# A Helical Minibinder on a DALR Anticodon Binding Domain

The surface covered by this binder was mostly helical, with a strip of aliphatic and aromatic side chains bordered by charged residues. It belonged to a DALR anticodon binding domain-containing protein from a Blastocatellia bacterium, and the sequence used may represent a single domain. Every structure and every effect on binding described here was predicted by computation, not measured.

Target sequence: MKKALGDRNRVAEIFAAADGDDIWSMLMLASRLDETIQQAANVNEPSILAKYTFSLAKAFNLFYHHHKILPEPDVVRRAVLISVADTVRRSLTAALNTLGIEVPEKM

Starting binder, 88 residues: HKLEYSKNSILSQLARINLKRLFKNIIAVFSDKITDEQSEKIDEVIEEAVEKLVELFNSGKSLSEIKKEGTKIMKEAMDAIAEVLEEN

A model of the two together, with the target as the first chain:
């Protein structure tokens, strides 16, 4: 939509907003996926990855409750929230697959 | 063993892959016509921003500092992408 295309600075505002702390905390936690897998493998302790996966899933659920993504009227904000949720979902899927847990495809 | 090594190599870069995807998903909302030349320039901006974000997330800084510095990285990336999109 033309309005969303014309407001590129709105993305930075969303990440800076007071309610953006959840976004940054989720991205931070998701970014530790690679290190956590390596740590679990290095010491042969899959529980390290399992604890990380549980923490990430819990953070994702809290994020989803705090941000009403589907009814969000601001197109740019909704797109940012969806993109963050998708990023975290992919990290969760990778973590669960590494633990040997199949993740069914659903919305 | 060889399969586990291959998986570990792929998994060691998942954070970067996911962050690149985050940028691409956001940009897709803003522009539905991007030339191949623009796409190449935008990919370079994204790769630089992703590396900065990865370094920031691994820095040991507080959430407050990460939010402040990360938002600056996002703003600089969006500004650079906007400049590419406005070049003809």
């Amino acid at each position: 939509m033309k309005k969303a295309l014309g407001d590129r600075n709105r993305v930075a505002e969303i990440f800076a907003a007071a309610d953006g702390d959840d976004i940054w905390s989720m991205l931070m936690l998701a970014s530790r996926l690679d290190e956590t897998i390596q740590q679990a493998a290095n010491v042969n302790e899959p529980s390290i990855l399992a604890k990380y996966t549980f923490s990430l899933a819990k953070a994702f659920n809290l994020f989803y409750h705090h941000h009403k993504i589907l009814p969000e009227p601001d197109v740019v904000r909704r797109a940012v929230l969806i993109s963050v949720a998708d990023t975290v979902r992919r990290s969760l899927t990778a973590a669960l697959n590494t633990l040997g847990i199949e993740v069914p495809e659903k919305m | 063993h060889k399969l586990e090594y291959s998986k570990n190599s792929i998994l060691s870069q998942l954070a970067r892959i996911n962050l690149k995807r985050l940028f691409k998903n956001i940009i897709a909302v803003f522009s539905d016509k991007i030339t191949d030349e623009q796409s190449e320039k935008i990919d370079e901006v994204i790769e630089e921003a992703v590396e900065k974000l990865v370094e920031l997330f691994n820095s040991g800084k507080s959430l407050s500092e990460i939010k402040k510095e990360g938002t600056k990285i996002m703003k600089e990336a969006m500004d650079a992408i906007a400049e590419v999109l406005e070049e003809n």

In the starting model, the binder's L22, I26, V29 and F30, on helix 2, lay against target residues including V11, L27, A79 and V84. Its L53 and F57, on helix 3, and L63 and M74, on helix 4, gathered around the target's W24. Salt bridges joined binder K67 to target D21 and binder E86 to target R8, while helix 1 ran past the target's D34 and I37.

Each step applied one or more substitutions to the baseline, the best design up to that point. All substitutions refer to the binder.

## 1. L22V

L22V was predicted to be harmless, ranking about level with the starting design, which remained the baseline. The helix 2 leucine had packed against the target's L27, S83 and V84, whereas the shorter valine reached only S83. Nearby, binder I26 gained contact with target V80, which may have helped compensate. A smaller hydrophobic side chain appeared sufficient here.

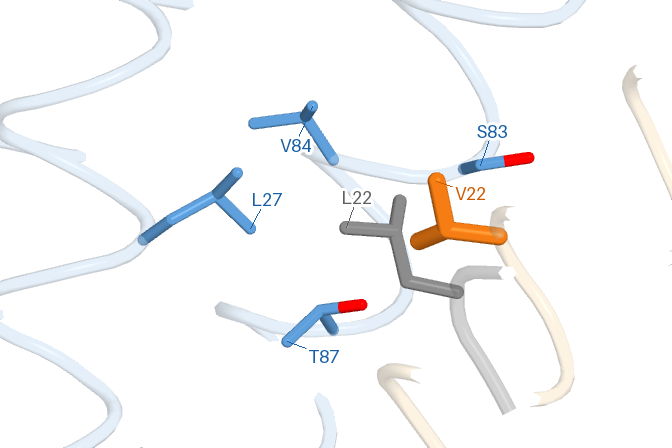
L22V beside target L27, S83, V84 and T87, with the old side chain in gray, the new one in orange and the target's residues in blue. In every panel, a dashed line is a polar contact in that particular model; some don't hold up in repeat predictions, and the text doesn't count them.

## 2. N18D

With N18D the design ranked better, and it became the baseline. The asparagine, in the loop before helix 2, had formed a hydrogen bond with target S91; the aspartate gave this up and merely grazed target T87. Direct contacts therefore did not explain the gain. One possibility was that a negative charge suited the neighborhood of target R90, which lay close to the binder's similarly charged R21.

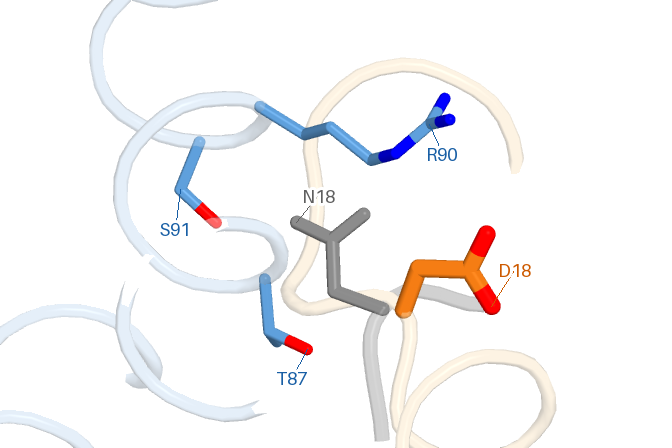
N18D with target T87, R90 and S91.

## 3. L22M + K75E

The pair L22M + K75E left the ranking essentially unchanged and was not kept. In this baseline, L22 touched the target's S83 and V84; the flexible methionine kept S83 and exchanged V84 for F15 and L27. On helix 4, glutamate rested against target A12 just as lysine had. That contact probably relied on the side chain's methylene groups, which both residues offer despite their opposite charges.

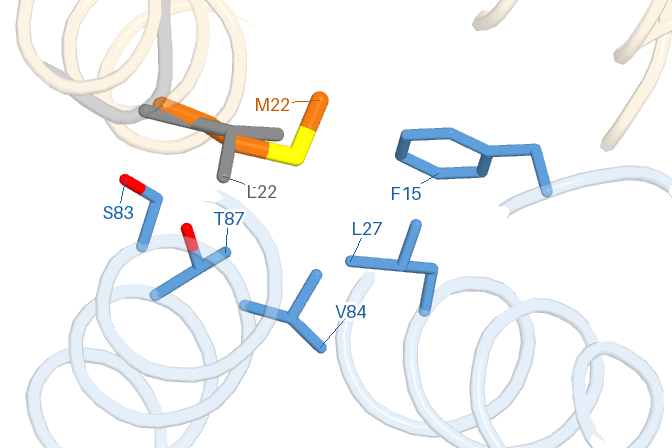
L22M among target F15, L27, S83, V84 and T87.

## 4. S12I

S12I was predicted to be harmful, so the baseline stood. Serine on helix 1 had only brushed target D34, and isoleucine did no more. A hydrophobic group beside a carboxylate has little to gain, but the contacts offered no clear cause for the decline. Elsewhere, binder I26 lost target F15, a change also seen in the harmless step 3.

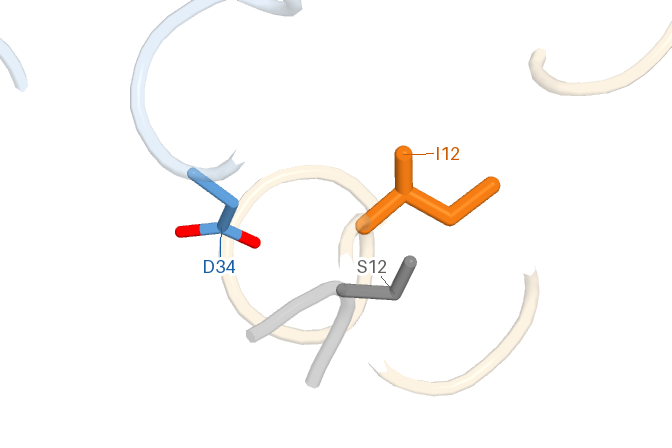
S12I near target D34, with the old binder superposed on the new pose.

## 5. L22N + N58Y

Combining L22N + N58Y ranked far worse, and both were discarded. Asparagine 22 kept target S83 and formed a hydrogen bond to T87, but lost V84. On helix 3, N58 had been hydrogen bonded to target R32; tyrosine instead packed against that arginine and bonded to the backbone of target S31. Placing an amide in a partly hydrophobic site may have cost more in desolvation than its new bond repaid, although the tyrosine could also have been responsible.

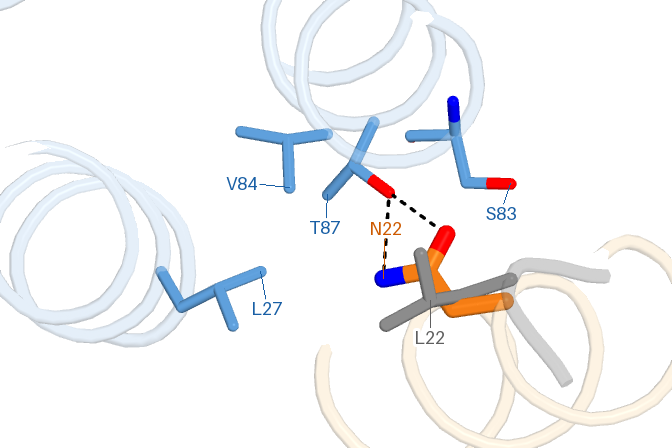
L22N with target L27, S83, V84 and T87.

## 6. R16S + L22H

R16S + L22H was predicted to be very harmful and was dropped. Before the change, the loop residue R16 had lightly touched target S91, and L22 had rested on target S83 and V84. Afterward, the binder could not be placed with confidence, so no new contacts could be read. A polar ring at position 22 was a plausible liability, but its effect could not be separated from the loss of the arginine.

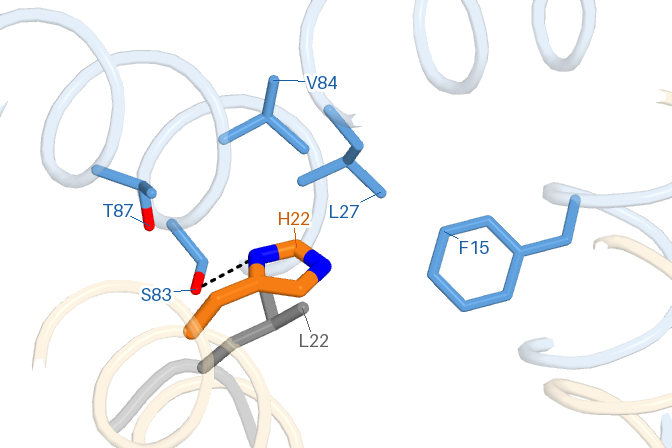
L22H shown with target F15, L27, S83, V84 and T87.

## 7. L11Q + F57H

The design carrying L11Q + F57H ranked far below the baseline and went no further. L11, on helix 1, had touched target I37. F57 had covered the target's W24, L27, M28 and S31 and made a backbone hydrogen bond with R32. The variant had no reliable pose. Replacing so central a phenyl ring with a smaller, polar imidazole seemed the likelier cause, though neither substitution was tested alone.

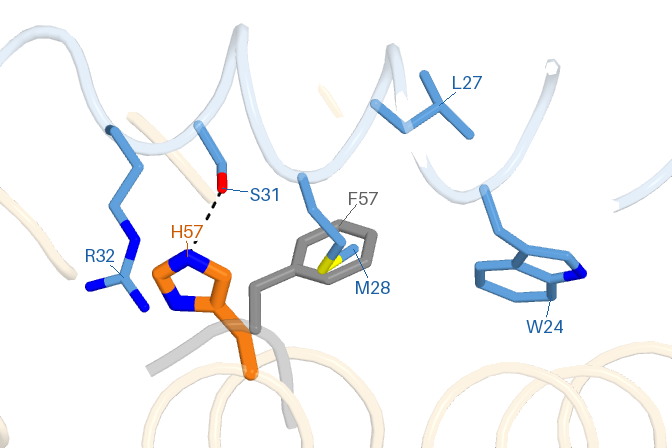
F57H with target W24, L27, M28, S31 and R32.

## 8. M74F

On its own, M74F ranked far worse and was rejected. The helix 4 methionine had fitted against both F15 and W24 of the target, while phenylalanine kept only F15. A flexible thioether chain can mold itself to neighboring aromatic rings in ways that a rigid ring cannot. The result suggested that shape mattered here as well as hydrophobicity.

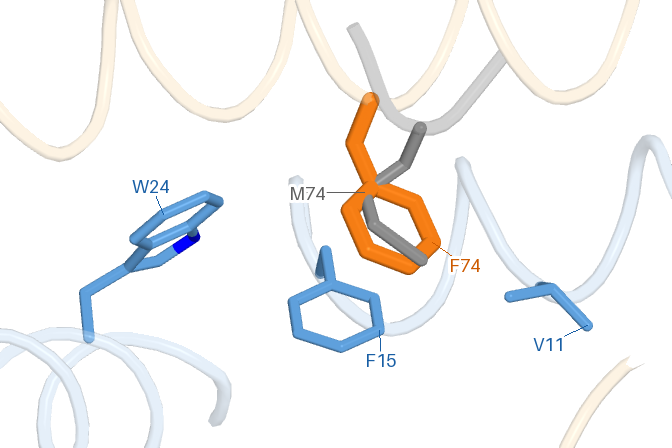
M74F beside target V11, F15 and W24.

## 9. F30H

A large loss in predicted binding followed F30H, leaving the baseline in place. The helix 2 phenylalanine had packed against target D7 and V11; histidine left both and contacted target L5 and V76. The hydrogen bond from binder N58 to target R32 also disappeared. The imidazole thus had hydrophobic neighbors, which probably made poor partners for its polar nitrogens.

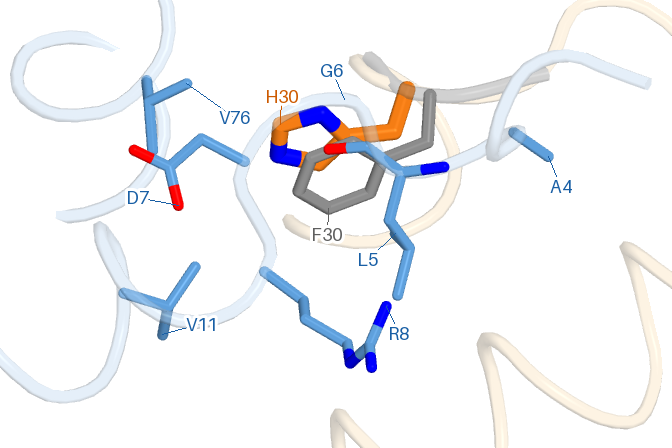
F30H near the target's A4 to R8 loop, V11 and V76.

## 10. L11Y

L11Y made no appreciable difference to the ranking and was not adopted. Leucine had touched target I37, whereas tyrosine found no lasting partner. This helix 1 contact appeared dispensable, which strengthened the suspicion that F57H had driven the loss in step 7.

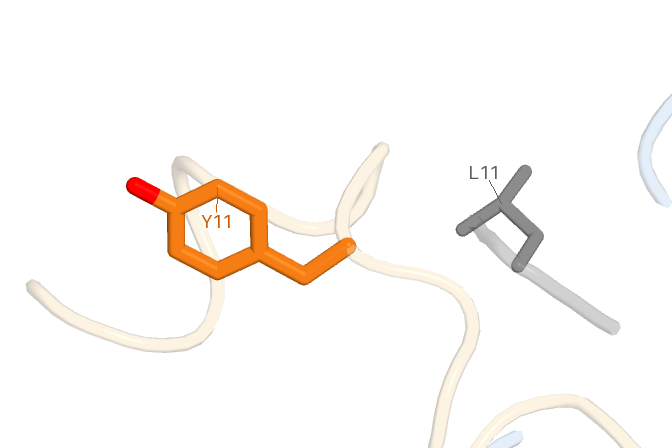
L11Y, with the old binder superposed on the new pose and no target residue near enough to draw.

## 11. R16I

After R16I the design ranked worse, and arginine was retained. Its contact with target S91 had been marginal, and isoleucine made no persistent contact at all. So small a change hardly explained the result; a β-branched hydrophobic residue may have suited the binder's loop less well. Since position 16 could matter on its own, step 6 could not simply be blamed on L22H.

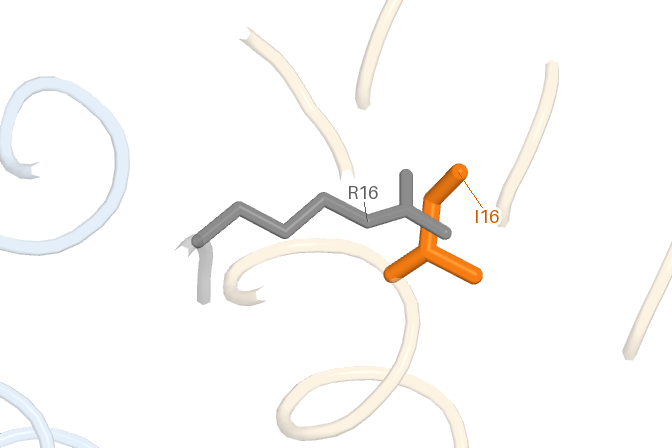
R16I, with the old binder overlaid on the new pose and no target residue within drawing range.

## 12. L11M

L11M was predicted to be harmless, with no gain to displace the baseline. Methionine gave up the leucine's packing on target I37 and only skimmed Q38. Like the tyrosine before it, this residue lost the contact without evident cost, as expected for a position at the interface's edge.

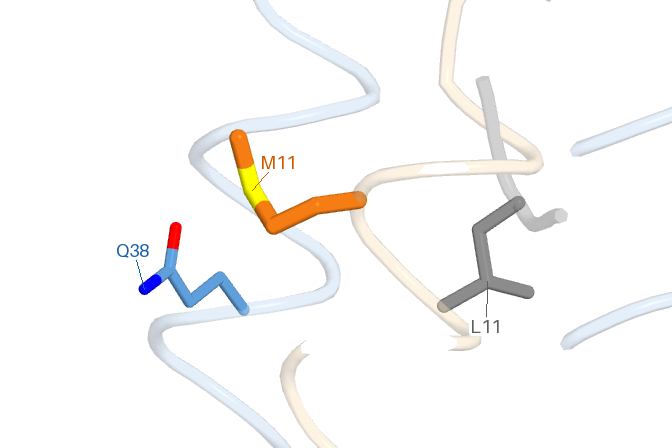
L11M near target Q38, with the old binder superposed on the new pose.

## 13. I66V + D79S

Together, I66V + D79S were predicted to be helpful, and both joined N18D in a new baseline. On helix 4, valine preserved the isoleucine's packing against target M28 with a smaller side chain. Farther along, D79 had formed a salt bridge with target R8, whereas serine just touched target N9. Elsewhere, binder F30 gained target V76, and binder N58 lost its bond to target R32. These contacts did not account for the improvement, and neither substitution could be credited separately.

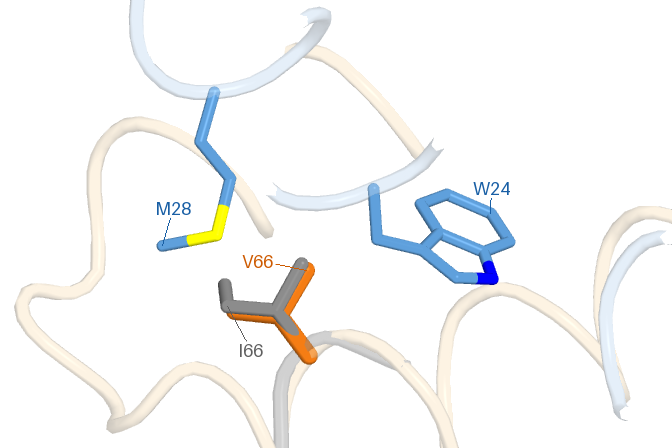
I66V beside target W24 and M28.

## 14. L11H + S12I

L11H + S12I ranked about the same as the new baseline and was set aside. Neither original residue now held a steady contact with the target. Histidine grazed target T98, and isoleucine packed against target I37. That hydrophobic partner might explain why S12I was tolerated here but not in step 4, although the baseline and the neighboring residue also differed.

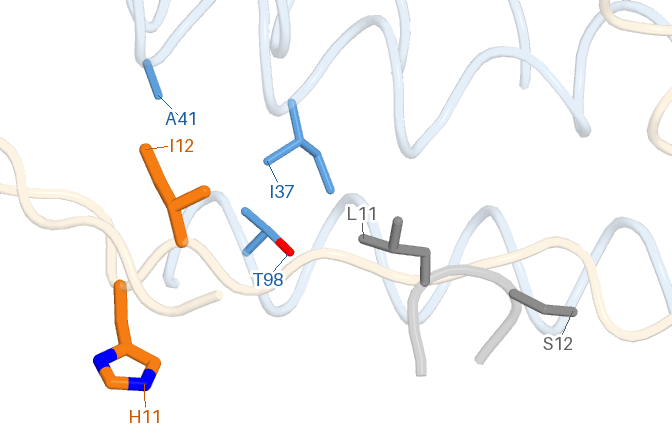
L11H + S12I with target I37, A41 and T98, the old binder being overlaid on the new pose.

## 15. R21K + E86D

The predicted effect of R21K + E86D was neutral, so the baseline was unchanged. On helix 2, lysine lost the arginine's packing against target R90 but kept a positive charge near it. On helix 4, the shorter aspartate maintained the salt bridge with target R8. Both substitutions conserved charge, and the exact side chain seemed to matter little.

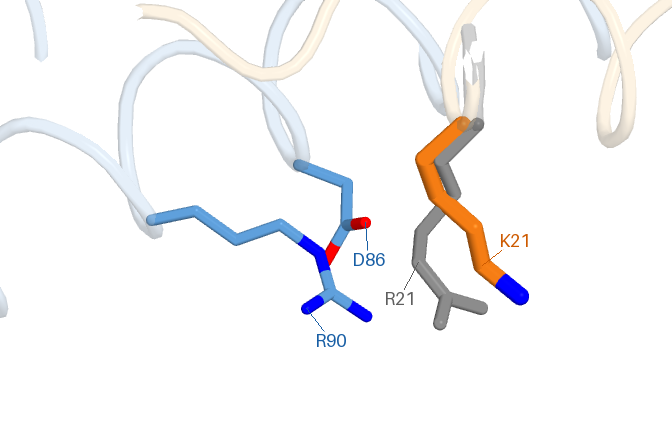
R21K near the target's D86 and R90.

## 16. L22Y + L85E

L22Y + L85E proved strongly harmful in the prediction and was abandoned. Tyrosine kept the leucine's contacts with target S83 and V84 and added F15 and L27. At the end of helix 4, glutamate traded the leucine's packing on target L5 for a salt bridge with R8. Meanwhile, binder I17 lost target L27 and binder F30 lost target V11. The bulky ring or the new charge may have disturbed the existing fit, and the added contacts did not compensate.

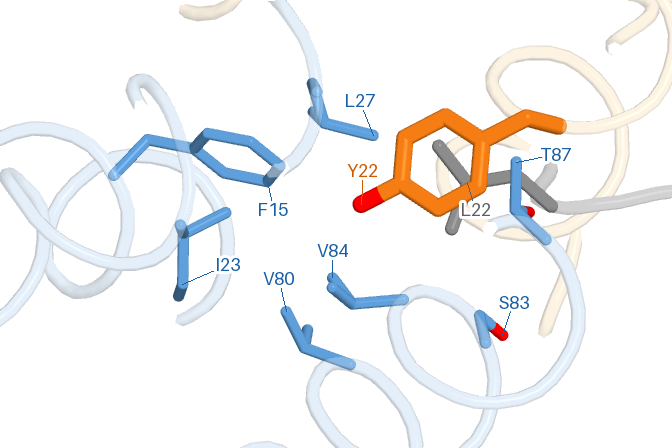
L22Y among target F15, I23, L27, V80, S83, V84 and T87.

## 17. D18N

The reversion D18N ranked worse, so aspartate stayed. It had only lightly touched target T87 and R90, while asparagine restored the hydrogen bond to target S91. Binder A15 returned to target S31 and D34, but binder I17 lost its packing on target L27, A30 and S31. In agreement with step 2, aspartate was preferred, perhaps for its charge or for a loop arrangement that seated I17 against the target.

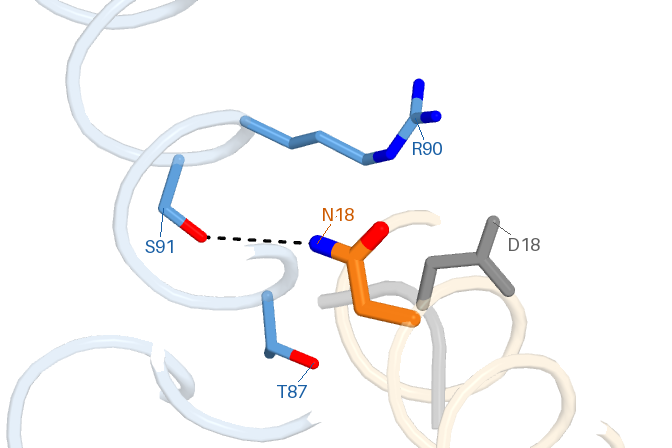
D18N with target T87, R90 and S91.

## 18. L11H

Tested alone, L11H was predicted to be harmless and was not carried forward. Leucine had no stable target contact in this baseline, and histidine barely reached target Q38. Position 11 again behaved as a peripheral site, accepting a polar ring as it had accepted tyrosine and methionine.

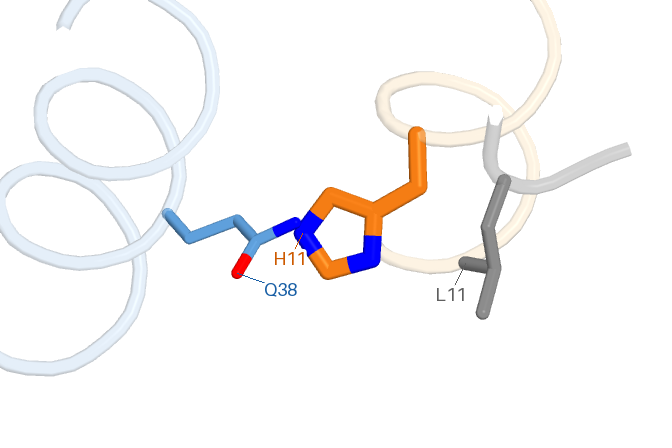
L11H near target Q38, with the old binder superposed on the new pose.

## The final design

The best design overall came from step 13 and carried N18D + I66V + D79S. It ranked better than the start, and its interface was predicted with confidence.

Final binder: HKLEYSKNSILSQLARIDLKRLFKNIIAVFSDKITDEQSEKIDEVIEEAVEKLVELFNSGKSLSEVKKEGTKIMKEAMSAIAEVLEEN

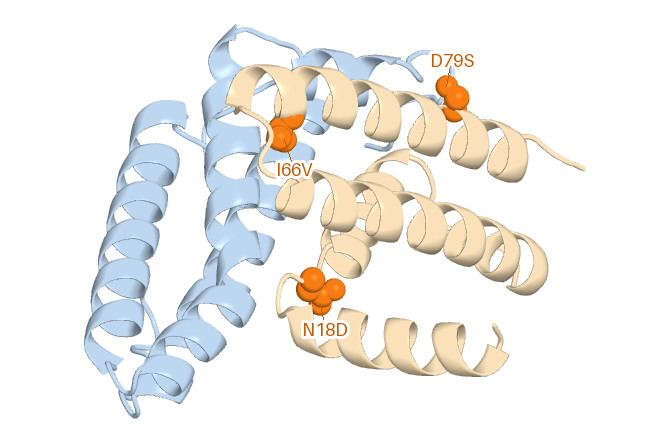
The whole final complex, with the target in pale blue, the binder in pale orange and the side chains that differ from the start as orange spheres.

## What the target asked of a binder

The predictions favored close hydrophobic packing over the target's V11, F15, W24, L27 and M28. The clearest preferences were for binder M74 against target F15 and W24, and for binder F30 against target L5, V11 and V76. Binder F57 probably also needed its nonpolar ring, while I17, I26, L53, L63 and V66 extended the packing. Position 22 accepted leucine, valine or methionine; polar or aromatic residues there appeared only in much poorer designs, always alongside another substitution.

At the rim, the predictions favored aspartate over asparagine at binder position 18, near target R90, and arginine over isoleucine at 16. The final model retained binder K67 against target D21 and an acid at binder position 86 against target R8, whereas position 11 tolerated varied side chains. The changes to avoid were a rigid ring at 74, polar groups in the hydrophobic center, and any new hydrogen bond or salt bridge bought at the expense of established packing.